Engineer: The target is the response regulator receiver domain-containing protein from Flavobacterium, possibly just one domain of it: MNKNFIVVDDDSVNNLICRKVIKLVFPEADVLTFTNPEKALLFIKSIYTYSPGKTTIVLLDINMPILSGWDFLEEFEGFDTDVKERLKIYMLSSSTDQLDKDRANENKNVRGYIEKPLCKDSIAKIVF

The starting design is an 81-residue minibinder: SMTNRELVRDIVGYLSAYMAGKATKDEFKELKRLMKILGKRLGVDDSVLDTVSDDDYKYTEEVSNKLFDLYLALIAKYDSQ

Backbone model:
């Protein structure tokens, strides 16, 4: 069974790094990347409406212009329950700010907090 | 002939395969063909497809963005009907 990943980060270099690291741990993984969080939200809403899918891991950057990772989570909260249950969101950040970690831990849709750069150990710990 | 719902379903599948870097050339050609059919039916400007050759089936972010923007325009029109 293929592992499904979506990476949302306005930095295309980080998206490339994430794709490569994920593939090192799960060579058969399906990895989709987005530099635009609004497009990622539209994709999730339309794709899971028209082609109900497997459980998917979302790696979500916090600091993005215009629509932050926190703004993304706020929009995501309004999605249908069956969509929210299939998407397991991990915040991805270069920040060591405890306030960001605390905020992530308080969000019911967030499964964890991963510091950049993504490493194989962090991916290996993800629970599907 | 395929219904618009069937076209959307298949476009979603092929586009997802392309974005994952797993599309074959034949699958990529089929994606473009289906997007063209749906674009014509829904009155959506699909001229971006003229800038994408069949040899572009190997993933690049540039082509991915072009196809995804067309996909969003198609879905917006499809959902409005």
């Amino acid at each position: 069974m293929n592992k499904n990943f979506i990476v949302v980060d306005d930095d295309s270099v980080n998206n490339l790094i994430c794709r490569k690291v994920i593939k090192l741990v799960f060579p058969e993984a399906d990895v989709l990347t987005f530099t635009n969080p609004e497009k990622a939200l539209l994709f999730i809403k339309s794709i899971y409406t028209y082609s109900p899918g497997k459980t998917t891991i979302v790696l979500l950057d916090i600091n993005m212009p215009i629509l932050s990772g926190w703004d993304f989570l706020e929009e995501f909260e309004g999605f249908d329950t069956d969509v929210k249950e299939r998407l397991k969101i991990y915040m991805l950040s270069s920040s060591t700010d405890q306030l960001d970690k605390d905020r992530a831990n308080e969000n019911k849709n967030v499964r964890g907090y991963i510091e950049k750069p993504l490493c194989k150990d962090s991916i290996a710990k993800i629970v599907f | 002939s395929m219904t618009n719902r069937e076209l959307v379903r298949d476009i979603v599948g092929y586009l997802s395969a392309y974005m994952a870097g797993k599309a074959t050339k034949d699958e990529f050609k089929e994606l473009k063909r289906l997007m063209k059919i749906l674009g014509k039916r829904l009155g959506v400007d699909d001229s971006v497809l003229d800038t994408v050759s069949d040899d572009d089936y190997k993933y690049t972010e540039e082509v991915s963005n072009k196809l995804f923007d067309l996909y969003l325009a198609l879905i917006a029109k499809y959902d409005s009907q």

How does it sit?

Analyst: Every structure and outcome here reflects a computer prediction of the interface, not a laboratory measurement. The binder docks through helices 1 and 4. On helix 1, V8 meets target Y50, V12 target I47, M19 target L32 and F34, and A20 target D30. In the following loop, K22 forms a salt bridge with target D30 and a hydrogen bond to the backbone of target E28.

On helix 4, F68 lies against target F34, K39 and F43, D69 pairs with target K39, Y71 hydrogen-bonds to target S46, and L72 touches target L42. I75 and Y78 rest on target Y50, to which D79 makes a hydrogen bond.

Engineer: Call the best design so far the parent. What does D79→N do?

Analyst: Predicted affinity falls, so the parent stays. Asparagine keeps the shape of the aspartate that bonded to target Y50 but lacks its charge, and may be a poorer acceptor for the tyrosine hydroxyl. The mutant has no reliable pose to confirm this.

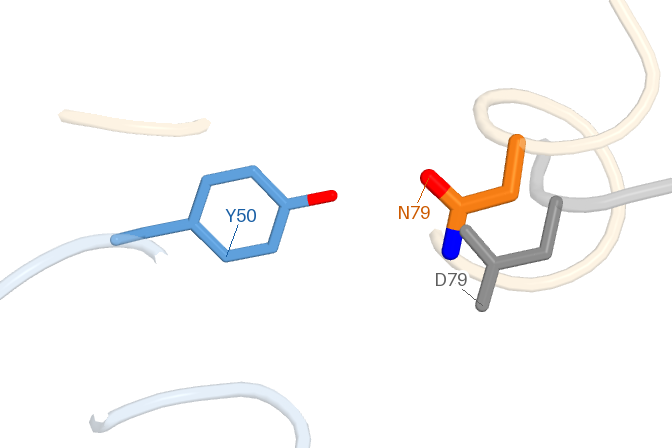
D79→N beside target Y50, with the old side chain gray, the new one orange and target residues blue. Dashes in these pictures mark polar contacts in a single prediction; some don't hold up in repeat predictions, and the text doesn't count them.

Engineer: And F68→W, on the same helix?

Analyst: It is predicted to destabilize the complex and is dropped. The larger indole may not fit where phenylalanine met target F34, K39 and F43, though the mutant's placement is uncertain.

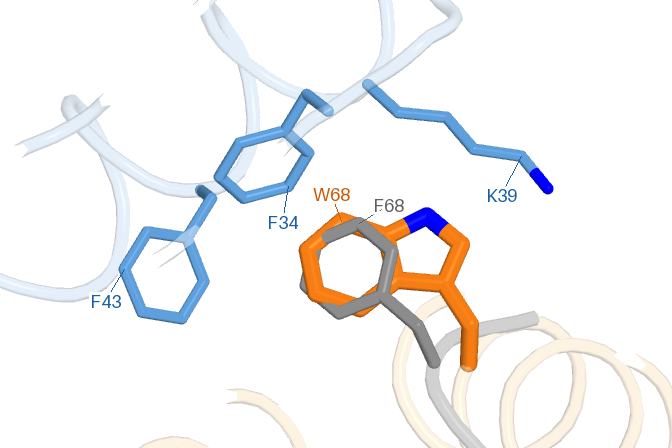
F68→W with target F34, K39 and F43.

Engineer: What about F68→R with L72→G?

Analyst: This mutant is less likely to bind, by the model, and isn't kept. Arginine could put a positive charge near target K39, while glycine removes the side chain that touched target L42. Either could hurt, and no dependable pose emerges.

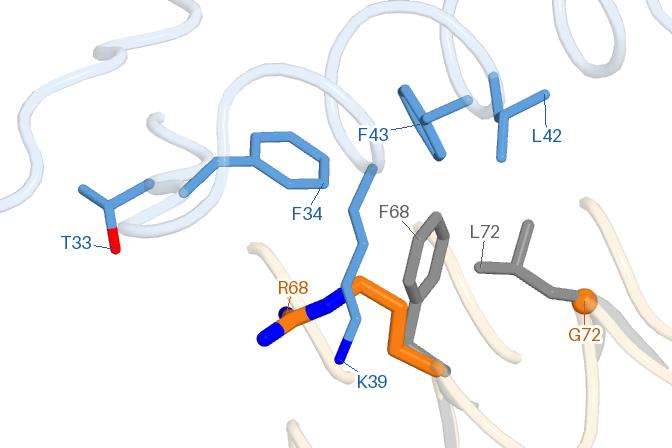
F68→R and L72→G laid onto the parent's pose, near target F34, K39, L42 and F43.

Engineer: On helix 1, how does S16→I fare?

Analyst: Predicted affinity rises, making this the new parent. Serine only grazed target L32, F43 and I47, whereas isoleucine packs against F43. A nonpolar side chain probably suits that hydrophobic patch better than a small hydroxyl does.

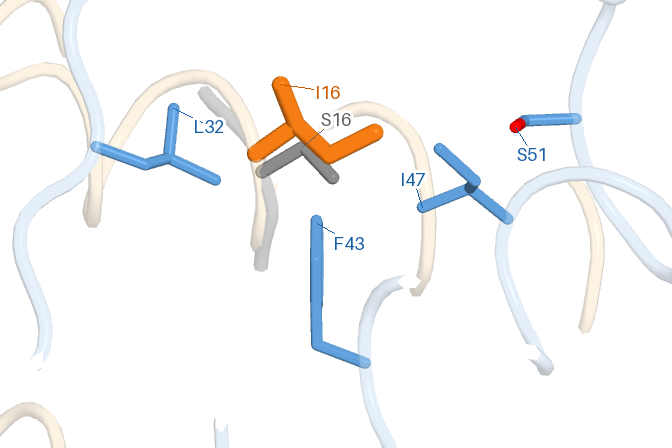
S16→I with target L32, F43 and I47.

Engineer: What happens with R9→A?

Analyst: Predicted affinity is essentially unchanged, and the parent keeps R9. Arginine only brushed target Y50 and alanine makes no lasting contact, so there was apparently little to lose.

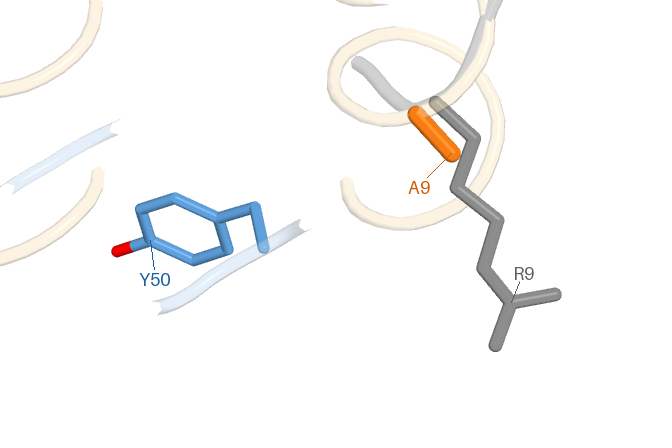
R9→A near target Y50.

Engineer: And D79→A?

Analyst: It is expected to be a weaker binder, so D79 stays. Alanine cannot hydrogen-bond to target Y50 and hardly reaches it. Binder Y71 gains contact with target I47, but binder I16 loses its packing on target F43.

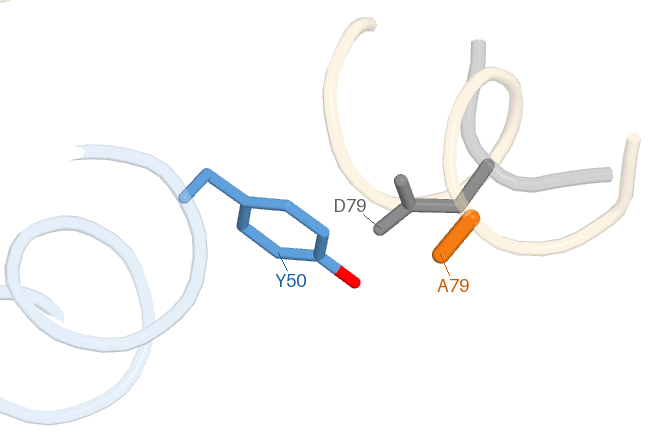
D79→A beside target Y50.

Engineer: Suppose R9→A comes with I16→S.

Analyst: The pair is predicted to destabilize the complex and is set aside. Position 9 skims target Y50 either way, while serine gives up the packing on target F43. Since R9→A alone made no difference, I16→S is the likely cause.

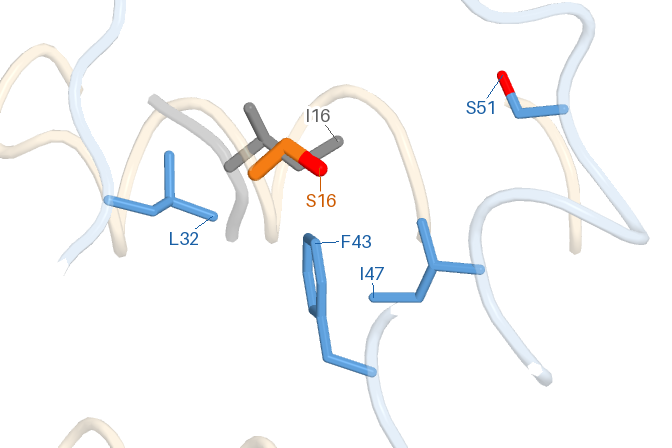
I16→S with target L32, F43 and I47.

Engineer: What does V12→G do in helix 1?

Analyst: It is predicted to stabilize the complex and is carried forward. In the parent, valine only lightly touched target Y50 and S51, and glycine is just as marginal at target I47 and S51. The gains lie elsewhere: R9 makes a backbone hydrogen bond with target S51, K22 bonds to the backbone of target A29, and F68 reaches target L42. Removing bulk may let the helix settle closer.

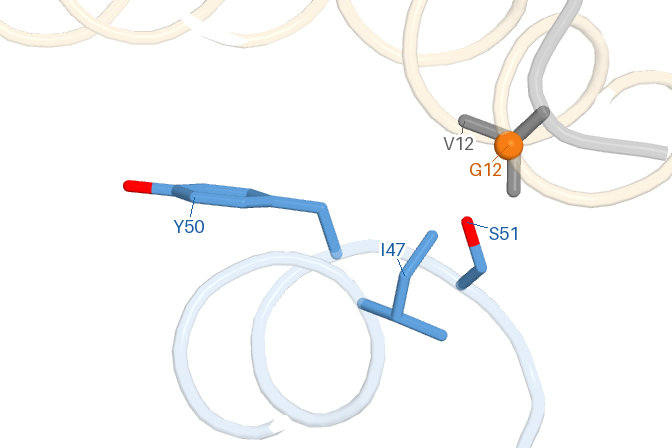
V12→G with target I47, Y50 and S51.

Engineer: How about I16→S together with F68→V?

Analyst: By the model, this mutant is more likely to bind, and it becomes the parent. Both positions lose packing, 16 on target F43 and I47, and 68 on target K39, L42 and F43. K22's bond to target A29 and D79's packing on target Y50 also go. However, Y71 now lies against target F43, and L72 against target K39. Smaller side chains may let helix 4 reseat, but neither mutation can be credited alone.

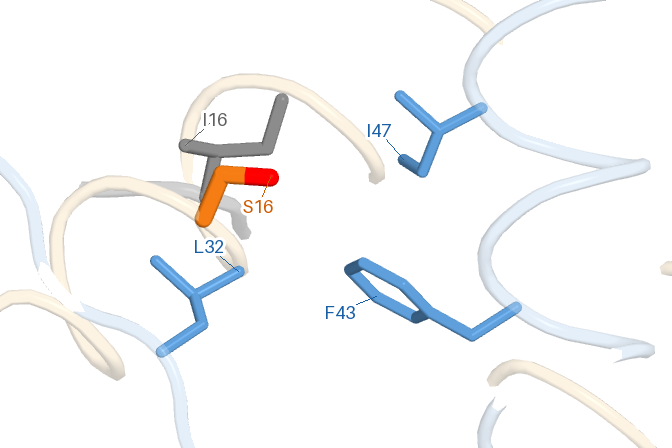
I16→S near target L32, F43 and I47.

Engineer: What does D79→A do in this parent?

Analyst: Predicted affinity falls sharply, and the aspartate stays. Its hydrogen bond to target Y50 disappears, and binder R5 loses both its packing on that tyrosine and its bond to the tyrosine's backbone. D79 seems to steady neighbouring contacts too.

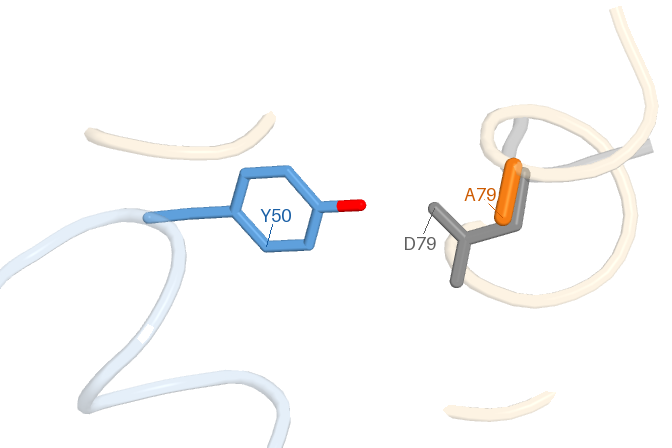
D79→A with target Y50.

Engineer: And G12→L, D69→T and L72→M combined?

Analyst: This is expected to be a much weaker binder and is discarded. It cannot be placed with confidence. Leucine may crowd the space by target I47, threonine cannot keep the salt bridge to target K39, and methionine may disturb packing on target K39 and L42. Their shares are unknown.

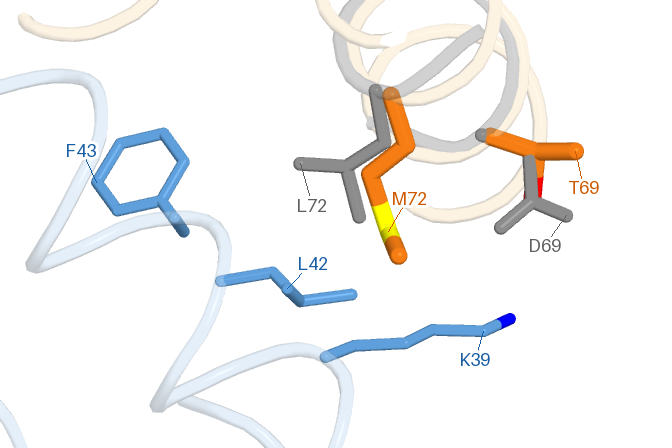
L72→M and D69→T laid onto the parent's pose, with target K39, L42 and F43.

Engineer: What about D79→T?

Analyst: It is predicted to destabilize the complex greatly, so the parent stands. There is no trustworthy pose, but a neutral, branched threonine presumably cannot reproduce the carboxylate's bond to target Y50. That fits asparagine and alanine as well.

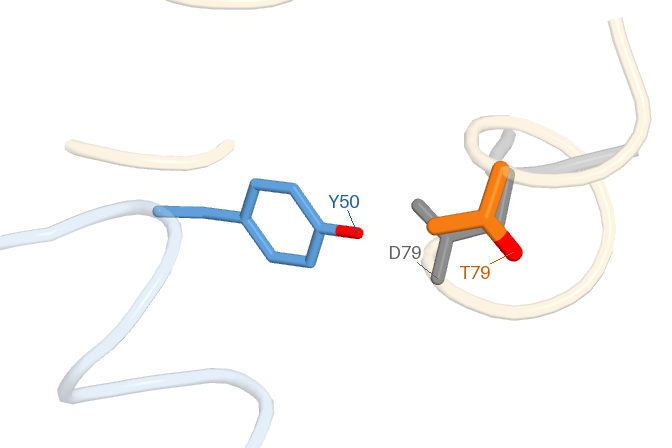
D79→T beside target Y50.

Engineer: How do R5→M in helix 1, K22→R and Y71→L fare together?

Analyst: Predicted affinity falls, and none is kept. Methionine loses R5's hold on target Y50. R22 keeps the salt bridge to target D30, but loses the bond to target E28 and sits near the like charge of target K54. Leucine retains target F43 without S46 or I47, and binder I75 slips off target Y50. Any of these could contribute.

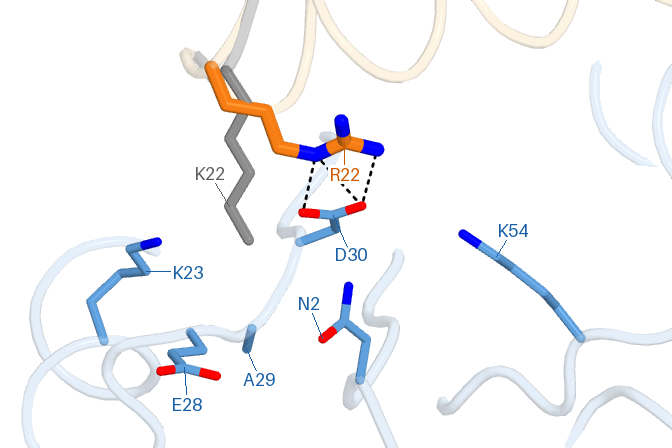
K22→R with target E28, D30 and K54.

Engineer: And R5→K, V8→F and Y71→M?

Analyst: The model makes this mutant far less likely to bind, leaving the parent unchanged. K5 and F8 both still rest on target Y50, but R5's bond to its backbone is gone. Methionine covers only target I47, where the ring also covered F43 and S46. Those losses may together explain the drop.

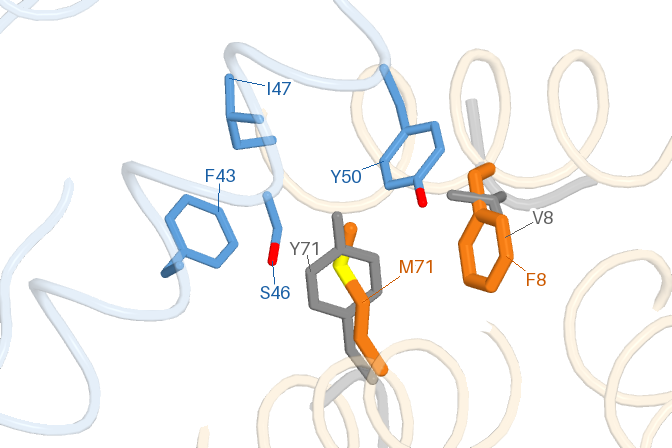
Y71→M and V8→F with target F43, S46, I47 and Y50.

Engineer: What comes of R5→V with A20→E?

Analyst: Predicted affinity falls steeply, and both are rejected. With the docking uncertain, I can only infer that valine forfeits arginine's reach to target Y50, and that glutamate is repelled by target D30, which alanine sat against.

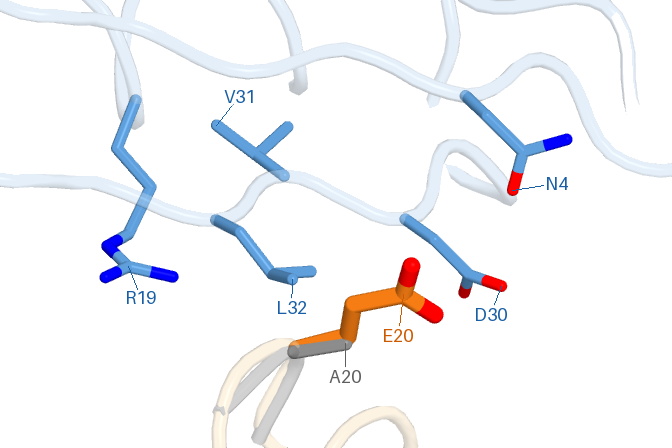
A20→E laid onto the parent's pose, near target R19, D30 and L32.

Engineer: Take D46→Y, in a binder loop, with Y71→F and I75→V.

Analyst: That is expected to be a stronger binder, and it takes over as parent. Binder position 46 makes no steady contact before or after. F71 keeps the packing on target F43, S46 and I47, so the hydroxyl seems dispensable, while V75 keeps target S46 but leaves Y50. R5 shifts its bond from the backbone of target Y50 to that of T49, and R9 trades its backbone bond with target S51 for packing on Y50 and S51. These contacts don't single out a cause.

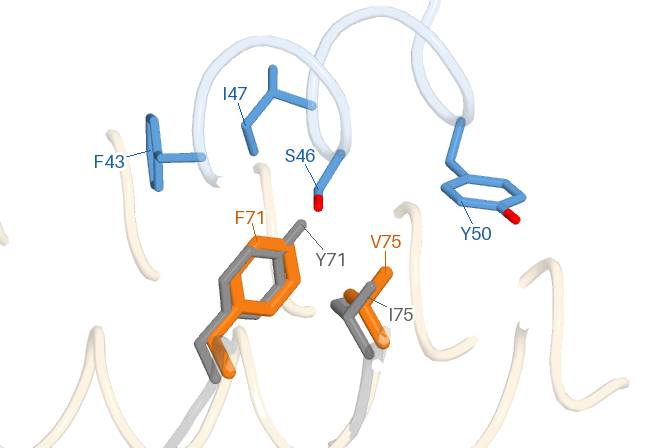
Y71→F and I75→V with target F43, S46, I47 and Y50.

Engineer: What about V8→R, K22→V and D69→Q?

Analyst: They are predicted to destabilize the complex severely and aren't adopted. No clear pose results. Valine and glutamine cannot form the salt bridges to target D30 and K39, and arginine brings charge where V8 met target Y50. All three may matter.

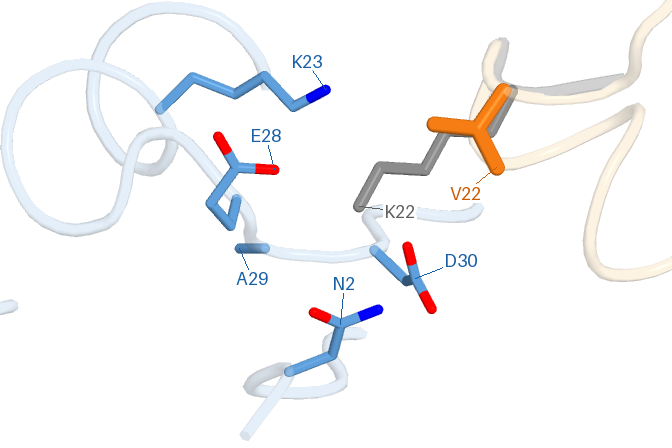
K22→V laid onto the parent's pose, with target E28, A29 and D30.

Engineer: And V8→A with A20→E?

Analyst: This mutant is much less likely to bind, by the model, so the parent remains. Its position is unresolved, but alanine offers target Y50 less surface, and glutamate again risks repulsion from target D30. Neither mutation appears alone, so the blame can't be divided.

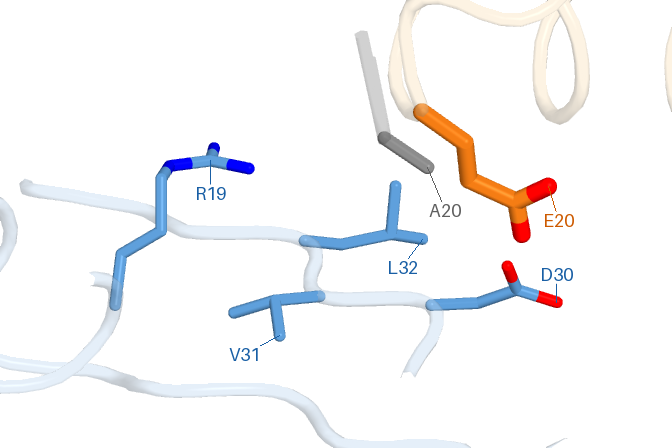
A20→E with target R19, D30, V31 and L32.

Engineer: Which design is best overall?

Analyst: The one carrying V12→G, D46→Y, F68→V, Y71→F and I75→V, with position 16 back to serine. Its predicted affinity is far above the start's, and its interface is modelled with confidence. Its sequence is: SMTNRELVRDIGGYLSAYMAGKATKDEFKELKRLMKILGKRLGVDYSVLDTVSDDDYKYTEEVSNKLVDLFLALVAKYDSQ

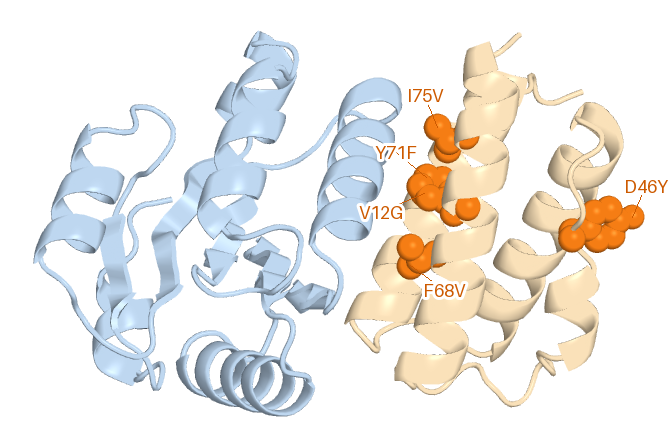
The final complex, with the target pale blue, the binder pale orange and side chains that differ from the start as orange spheres.

Engineer: So what does this target want from a binder?

Analyst: The predictions favor surrounding target Y50. The clearest requirement is aspartate at binder position 79, accompanied by R5, V8 and Y78. Across the target's hydrophobic face, from L32 and F34 to L42, F43 and I47, the best design places nonpolar L15, M19 and L72 and an aromatic ring at 71. Complementary charges flank that face, with binder K22 at target D30 and binder D69 at target K39.

The predictions also favor glycine at 12, and valine at 68 when paired with serine at 16. They argue against a neutral residue at 79 or tryptophan at 68. Less certainly, because those mutations came in groups, they discourage an acid at 20, replacing R5, losing the ring at 71 and breaking either salt bridge.